Engineer: The site on this MORN repeat-containing protein from Burkholderiaceae poses a mixed chemical problem: its strands and loops set tyrosines and aliphatic side chains among charged groups. A binder has to cover the greasy parts without leaving buried charges unpaired.

The target sequence is: MKNGRHESNGTVEYYKDDKLHRDDGPAIIDNDGYKIWYKHGVIHRLNGPAVEGPEGDKAYYVNGKLHNENGPALINKFGKEEWHIEGIRYTEQEFNAKTKLASIKCFGSDTTKQRANQQTKSIDR

The starting design, a 64-residue minibinder, is: MSEAESRLYNEGFRLAKQLRRGEISDREFAKAVAAARRRIQRESGERVPIEIVHELLFLFTPNQ

Co-folded model of the target and the binder:
């Protein structure tokens, strides 16, 4: 039964009972800087991206599904973004409407928003 | 998440390591992930969403 830290071909992997798993950090660390979080063989992280790349690429997974309520769930190294909640993909506009980003914009955002279609983000996020 | 879906993610990340090391091209990565999905479906008898392939390609390859 595979448990604990294993290193092969420049990659470190952590296992519990033959499944990728680590409680306090990434379960996969590649020598090129990629890190991947797993719980019981399932890609998962609650307070940050479950996949972190060295060039700003990130993916947010909860229980194996793309999920981020605070921003895009997928960001590749070229700056492209996708928004997902509980494995469902949304446009940025749909995402902003479904989340409280507008109401979470601190410091008076609600008092300055206008119903008319005004700014460059005119319907806003 | 099913065991078949988890298996595809795990194989995809393993293939992504090969891609990052220059052992396979972007095109070879895309083909291998798609083939892995079909194989895992056949072996498990479970459907594996094509969306997982798209996620892996989006994250690890450019606009190909």
């Amino acid at each position: 039964m595979k448990n604990g830290r294993h290193e092969s071909n420049g990659t470190v992997e952590y296992y519990k009972d033959d499944k990728l798993h680590r409680d306090d950090g990434p379960a996969i660390i590649d020598n090129d800087g990629y890190k991947i979080w797993y719980k019981h063989g399932v890609i998962h992280r609650l307070n940050g991206p479950a996949v972190e790349g060295p060039e700003g690429d990130k993916a947010y997974y909860v229980n194996g599904k793309l999920h981020n309520e605070n921003g895009p769930a997928l960001i590749n190294k070229f700056g492209k973004e996708e928004w997902h909640i509980e494995g469902i993909r949304y446009t940025e506009q749909e995402f902003n409407a479904k989340t409280k980003l507008a109401s979470i914009k601190c410091f008076g955002s609600d008092t300055t928003k206008q119903r008319a279609n005004q700014q460059t983000k005119s319907i806003d996020r | 998440m099913s065991e078949a879906e988890s298996r595809l993610y795990n194989e995809g990340f393993r293939l992504a390591k090969q891609l990052r090391r220059g052992e396979i091209s972007d095109r070879e990565f895309a083909k291998a992930v798609a083939a892995a999905r079909r194989r895992i479906q056949r072996e498990s008898g479970e459907r594996v969403p094509i969306e997982i392939v798209h996620e892996l390609l989006f994250l690890f390859t450019p606009n190909q």

Analyst: All the structures and outcomes here are computed predictions, and none has been tested by experiment.

Engineer: The first candidate is His54Arg, in the binder's third helix, where the histidine has no lasting contact with the target. Does it bind more or less avidly?

Analyst: More avidly, the prediction says. Arg54 forms a salt bridge with target Glu82, which probably outweighs the like charge of target Arg89 nearby. Binder Arg21 loses its salt bridge to target Asp30, and binder Leu59 leaves target Val51. This candidate becomes the parent sequence, the base for further changes.

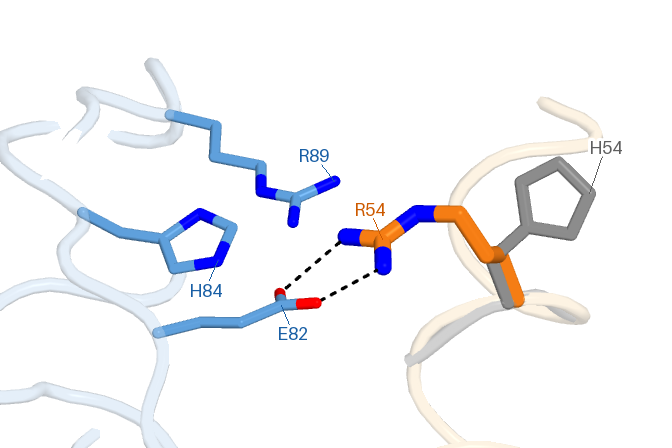
His54Arg is shown with the old side chain in gray, the new one in orange, and target Glu82, His84 and Arg89 in blue. In every panel, a dashed line is a polar contact in that particular model; a bond that most other predictions lack is treated as absent in the text.

Engineer: Arg20, in the first helix, pairs with target Asp30 and Asp32 and lies against Tyr34. Binder Phe58 rests on target Leu74 and Asn76 and on Lys80 through Glu82. Are Arg20Met and Phe58Arg together likely to make the binder stickier?

Analyst: No, it is predicted to be far less sticky, and the parent sequence stays. No reliable bound arrangement emerges. Losing either the salt bridges or the aromatic packing could be responsible.

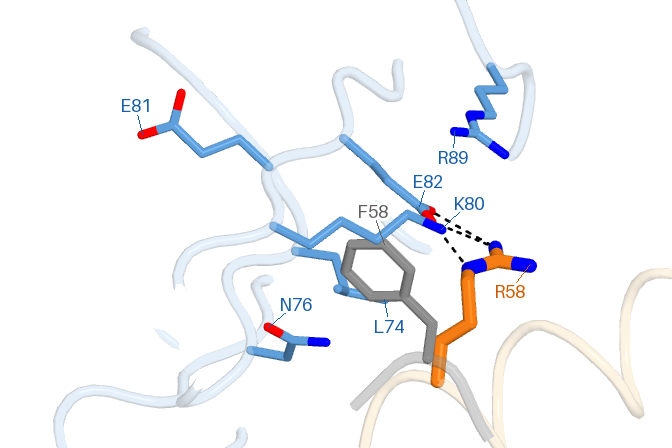
Phe58Arg is shown with target Leu74, Asn76, Lys80, Glu81, Glu82 and Arg89.

Engineer: Take Glu3Pro with Glu55Arg. Glu3, in the first helix, has no regular partner, while Glu55 hydrogen-bonds to target Tyr61 and touches Leu66. Does binding go down?

Analyst: Yes, predicted binding goes down, so neither is kept. Pro3 stays clear of the target, and Arg55 lies against target Leu66 and Leu74 without the hydrogen bond. A positive charge may suit that patch poorly, or proline may disturb the helix.

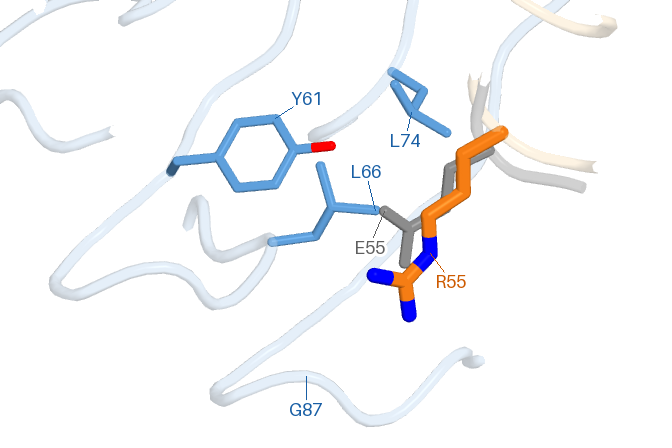
Glu55Arg is shown with target Tyr61, Leu66, Leu74 and Gly87.

Engineer: Binder Arg21 hydrogen-bonds to the backbone of target Asn9, and Asn63, in the binder's tail, leans on target Lys80. How do Arg21Leu and Asn63Arg affect the bound state?

Analyst: Its computed stability is about the same, and the pair is not adopted. Leu21 finds no steady partner, and Arg63 only grazes target Phe78 and Lys80. The original contacts seem to contribute little.

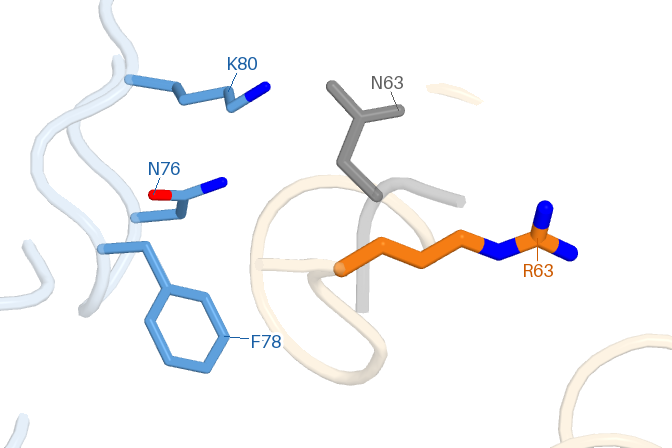
Asn63Arg is shown with target Asn76, Phe78 and Lys80.

Engineer: Binder Tyr9, in the first helix, sits against target Tyr61, and binder Leu59, in the third, against target Leu74. Which way does binding move with Tyr9Gln and Leu59Met?

Analyst: Upward: predicted binding improves, and both changes enter the parent sequence. Gln9 touches target Ile43 as well as Tyr61, while Met59 spans target Val51, Ala59 and Leu74. The longer, flexible methionine may fit this hydrophobic patch better, though neither change can be credited alone. Binder Arg54 also settles against target Arg89.

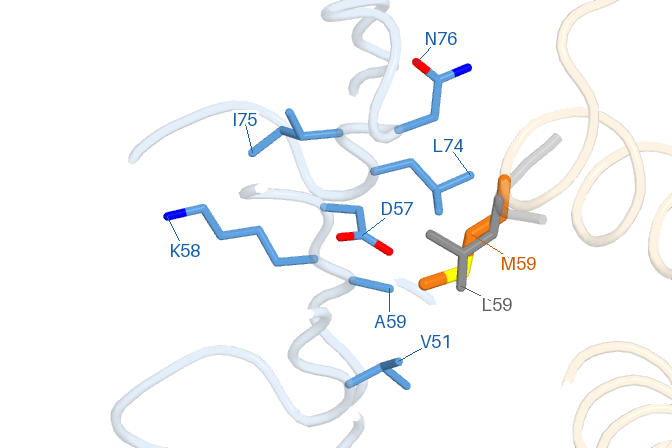
Leu59Met is shown with target residues including Val51, Ala59 and Leu74.

Engineer: Met1, at the binder's tip, touches target Gly64, and Phe60, ending the third helix, lies on target Tyr34. With Met1Arg and Phe60His, is binding more or less avid?

Analyst: Apparently neither; modelled binding looks unchanged, and the parent sequence stands. Arg1 hydrogen-bonds to the backbone of target Gly64 and touches Lys65, while His60 only brushes target Tyr34. Binder Glu51 gains a salt bridge to target Arg89. Gains may offset a loss, or each change may matter little.

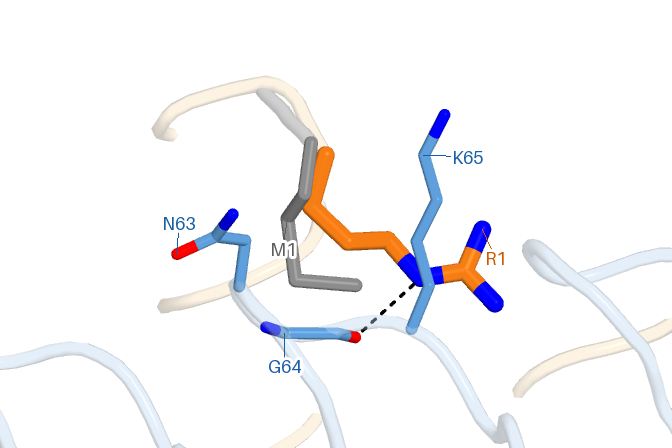
Met1Arg is shown with target Asn63, Gly64 and Lys65.

Engineer: Asn10, in the first helix, rests against target Tyr38 and hydrogen-bonds to it. Is Asn10Leu likely to make the binder stickier?

Analyst: Yes, it is expected to be stickier, and Leu10 joins the parent sequence. It trades target Tyr38 for target Leu20. Burying nonpolar surface plausibly pays more than a hydrogen bond that competes with water. Binder Arg14 also gains a hydrogen bond to target Tyr15, and binder Lys17 to the backbone of target Asn9.

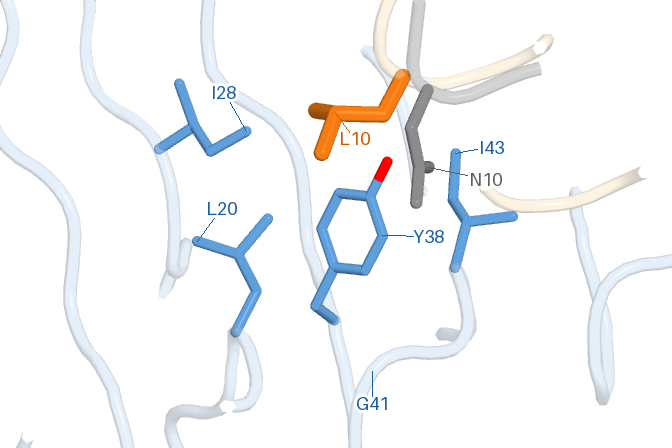
Asn10Leu is shown with target Leu20, Ile28, Tyr38, Gly41 and Ile43.

Engineer: That Lys17 also hydrogen-bonds to target Thr11 and forms a salt bridge with Asp30. Does binding fall after Lys17Ala?

Analyst: No, it stays level in the prediction, and the change is not kept. Ala17 hardly reaches target Asp30. Perhaps the lysine's polar bonds only just repay the cost of shedding water and fixing a flexible chain.

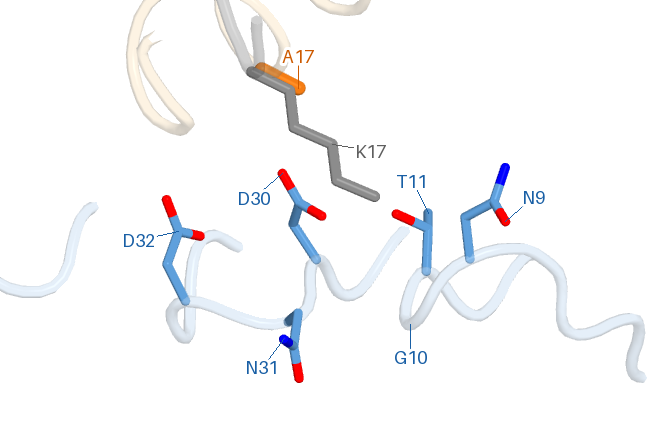
Lys17Ala is shown with target residues including Asn9, Thr11 and Asp30.

Engineer: Binder Glu55 now just leans on target Leu66, and Thr61, in the tail, skims target Asn76 and Phe78. What do Glu55Leu and Thr61Trp do to the bound state?

Analyst: Its predicted stability is essentially unaltered, so neither carries forward. Leu55 still meets target Leu66, and Trp61 only skims target Phe78. Among other shifts, binder Gln9 gains a hydrogen bond to target Tyr61 and binder Pro62 leaves target Phe78. The acid at position 55 seems dispensable here, and tryptophan apparently finds no pocket.

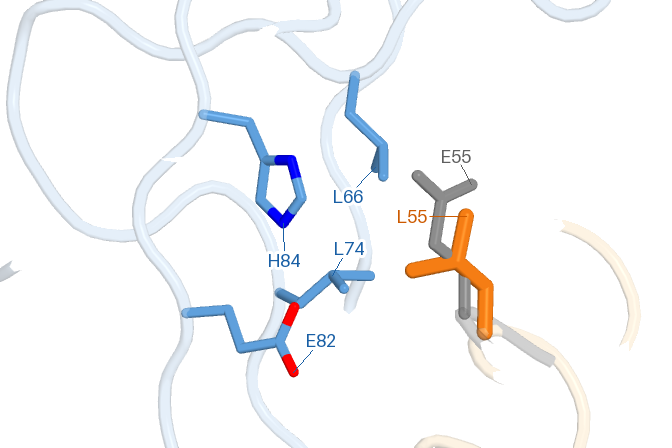
Glu55Leu is shown with target Leu66, Leu74, Glu82 and His84.

Engineer: Phe60Trp enlarges the ring lying on target Tyr34. In which direction does binding move?

Analyst: In neither, as computed, and the parent sequence keeps phenylalanine. Trp60 still lies on target Tyr34, while binder Met59 shifts from target Ala59 to Asp57 and Lys58. The larger ring seems to do the same job.

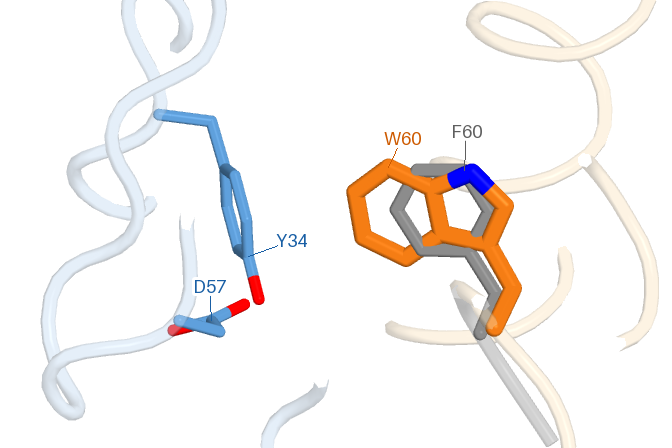
Phe60Trp is shown with target Tyr34 and Asp57.

Engineer: Met1Ser shortens the residue touching target Gly64. Does this candidate bind more or less avidly?

Analyst: Predicted binding looks unchanged, so it is set aside. Ser1 makes only glancing contact with target Asn63, Gly64 and Lys65, which suggests that the methionine supplies little grip.

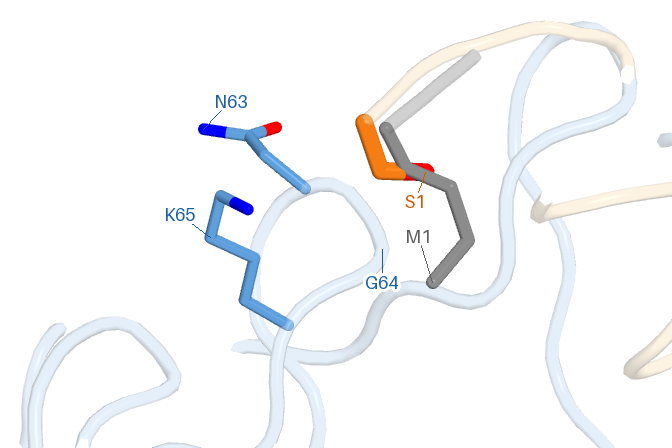
Met1Ser is shown with target Asn63, Gly64 and Lys65.

Engineer: Arg14, in the first helix, has a salt bridge to target Glu13 and a hydrogen bond to Tyr15. Is Arg14Gln likely to be stickier?

Analyst: No, binding is expected to be much the same, and arginine stays. Gln14 holds no lasting contact, and binder Lys17 loses its bond to target Asn9. Water may replace these polar partners at little cost.

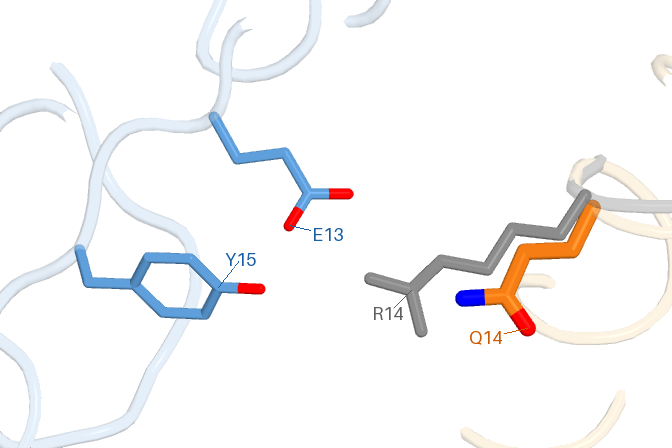
Arg14Gln is shown with target Glu13 and Tyr15.

Engineer: Asp26, in the second helix, has no steady target partner, and Pro62, in the tail, rests on target Phe78. Does binding drop with Asp26Glu and Pro62Ser?

Analyst: No, modelled binding holds level, and neither is adopted. Glu26 remains out of contact and Ser62 still meets target Phe78, so that contact apparently does not need proline's ring.

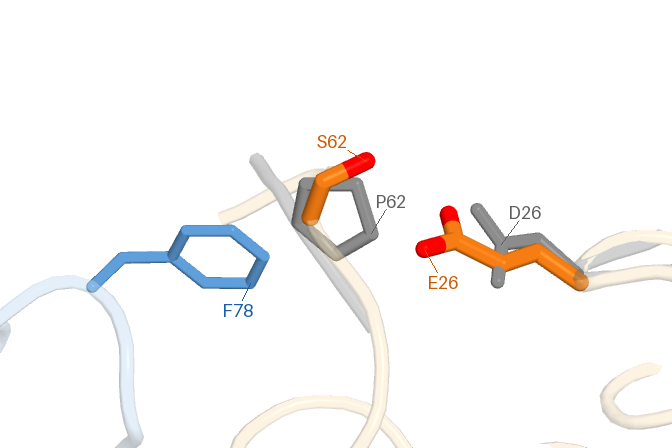
Pro62Ser and Asp26Glu are shown with target Phe78.

Engineer: Pro62Leu replaces the same proline on target Phe78 with a larger hydrophobic residue. What is the impact on the bound state?

Analyst: It is predicted to be about as stable, so the parent sequence stays. Leu62 keeps the contact, which may be too exposed to reward extra nonpolar surface.

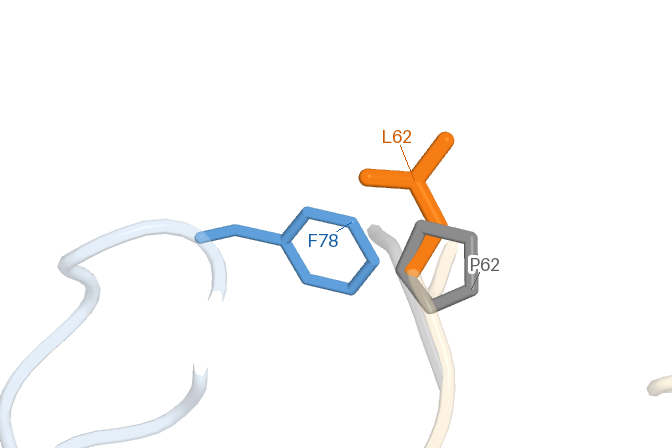
Pro62Leu is shown with target Phe78.

Engineer: And which way does binding go with Pro62Arg, which brings a charge to where proline meets target Phe78?

Analyst: Neither way in the prediction, and proline remains. Arg62 also lies against target Phe78. With such different side chains faring alike, the position seems to select for little.

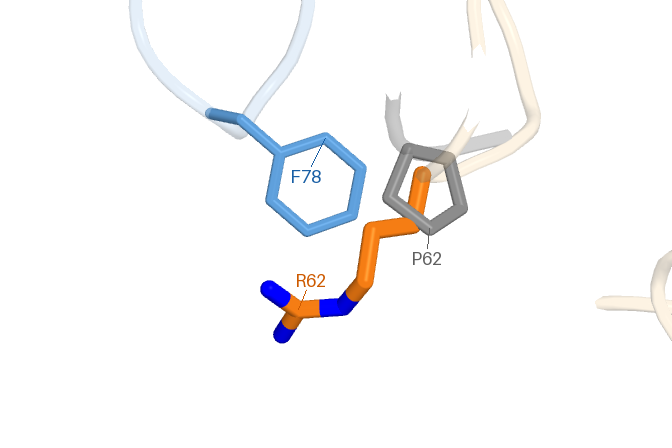
Pro62Arg is shown with target Phe78.

Engineer: Phe60Leu swaps the ring on target Tyr34 for a branched aliphatic chain. Is binding more or less avid?

Analyst: Far less avid, by the prediction, and the change is dropped. Leu60 still touches target Tyr34, but the whole binder shifts. Its Met1, Leu10 and Phe13 lose target Gly64, Leu20 and Ile43 respectively, while its Glu3 pairs with target Lys19 and its Ser6 meets target Val42 and Ile43. Since histidine and tryptophan are tolerated, a flat aromatic ring probably helps seat the binder in a way that hydrophobicity alone cannot.

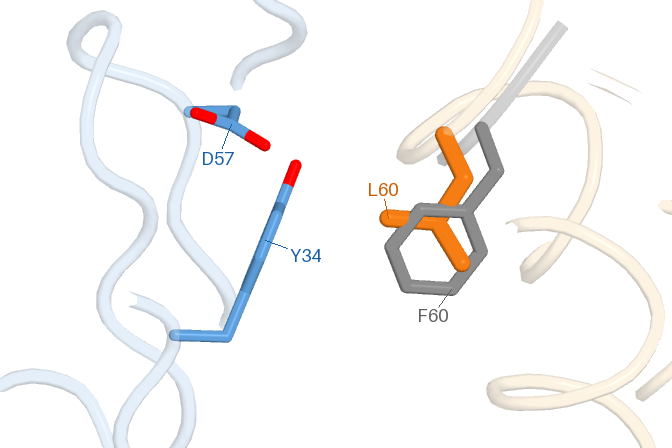
Phe60Leu is shown with target Tyr34 and Asp57.

Engineer: Binder Phe58 covers target Leu74 and Lys80 through Glu82, with a backbone hydrogen bond to Asn76. Is Phe58His likely to be stickier?

Analyst: No, computed binding is about the same, and phenylalanine stays. His58 keeps the backbone bond and the contacts with target Lys80 and Glu82, but leaves Leu74 and Glu81. Its new hydrogen bond to target Glu82 may compensate for the lost packing.

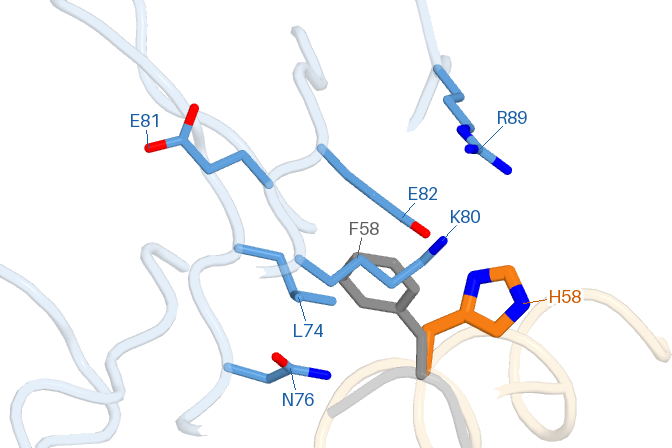
Phe58His is shown with target Leu74, Asn76, Lys80, Glu81, Glu82 and Arg89.

Engineer: Met1Arg now comes alone, replacing the methionine beside target Gly64. Does binding go down?

Analyst: No, it is predicted to stay level, and the change is not taken up. This time Arg1 has no persistent contact, so its earlier hydrogen bond was probably incidental.

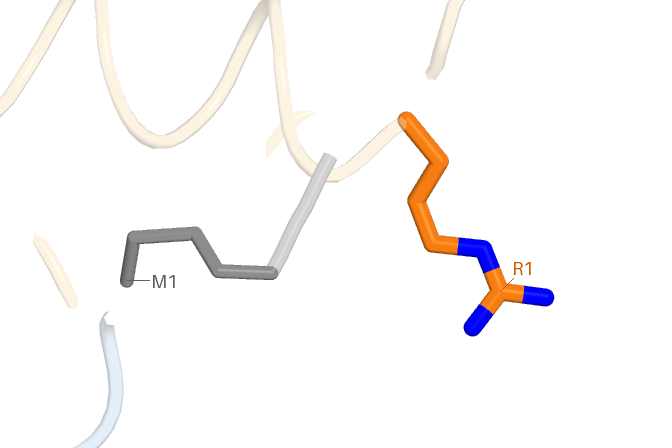
Met1Arg is shown with the old binder laid onto the new pose and no target residue close enough to draw.

Engineer: Binder Arg21 now only grazes target Asn9. How does Arg21Asn affect the bound state?

Analyst: Its modelled stability is about the same, and the parent sequence stands. Asn21 just brushes target Asp32, and binder Lys17 loses its salt bridge to target Asp30. As with leucine, position 21 looks peripheral.

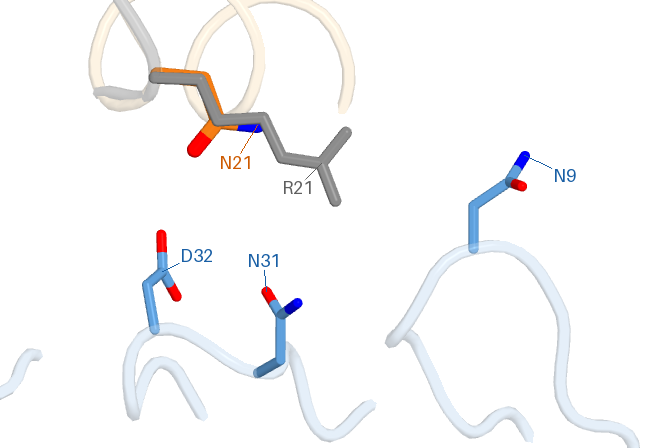
Arg21Asn is shown with target Asn9, Asn31 and Asp32.

Engineer: Which design is best overall?

Analyst: The one carrying His54Arg, Tyr9Gln, Leu59Met and Asn10Leu. It is predicted to bind far better than the start, with a confidently modelled interface.

Its sequence is: MSEAESRLQLEGFRLAKQLRRGEISDREFAKAVAAARRRIQRESGERVPIEIVRELLFMFTPNQ

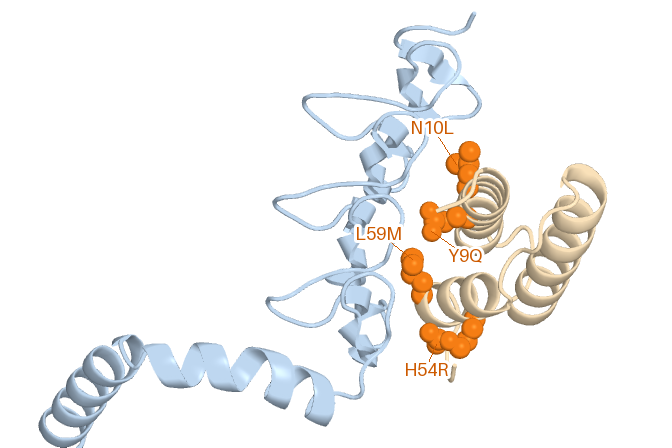
The whole final complex is shown with the target in pale blue, the binder in pale orange and the side chains that differ from the start as orange spheres.

Engineer: So what does this target want from a binder?

Analyst: The predictions favor nonpolar packing from the first and third helices, flanked by arginines that meet target acids. On the first helix, that means leucine at 10 against target Leu20. Binder Phe13 covers target Ile36, Ile43 and Val51, though no candidate varies it. On the third, they favor arginine at 54 by target Glu82, phenylalanine or histidine at 58, and an aromatic ring at 60 by target Tyr34. Methionine at 59, on target Ala59 and Leu74, is favored together with glutamine at 9.

Binder positions 1, 14, 17, 21 and 62 tolerate the replacements tried without gaining from them, so even a salt bridge need not mean stronger predicted binding. The predictions argue against leucine at 60, against Glu3Pro with Glu55Arg, and against Arg20Met with Phe58Arg, which gives up both the salt bridges to target Asp30 and Asp32 and the ring at 58.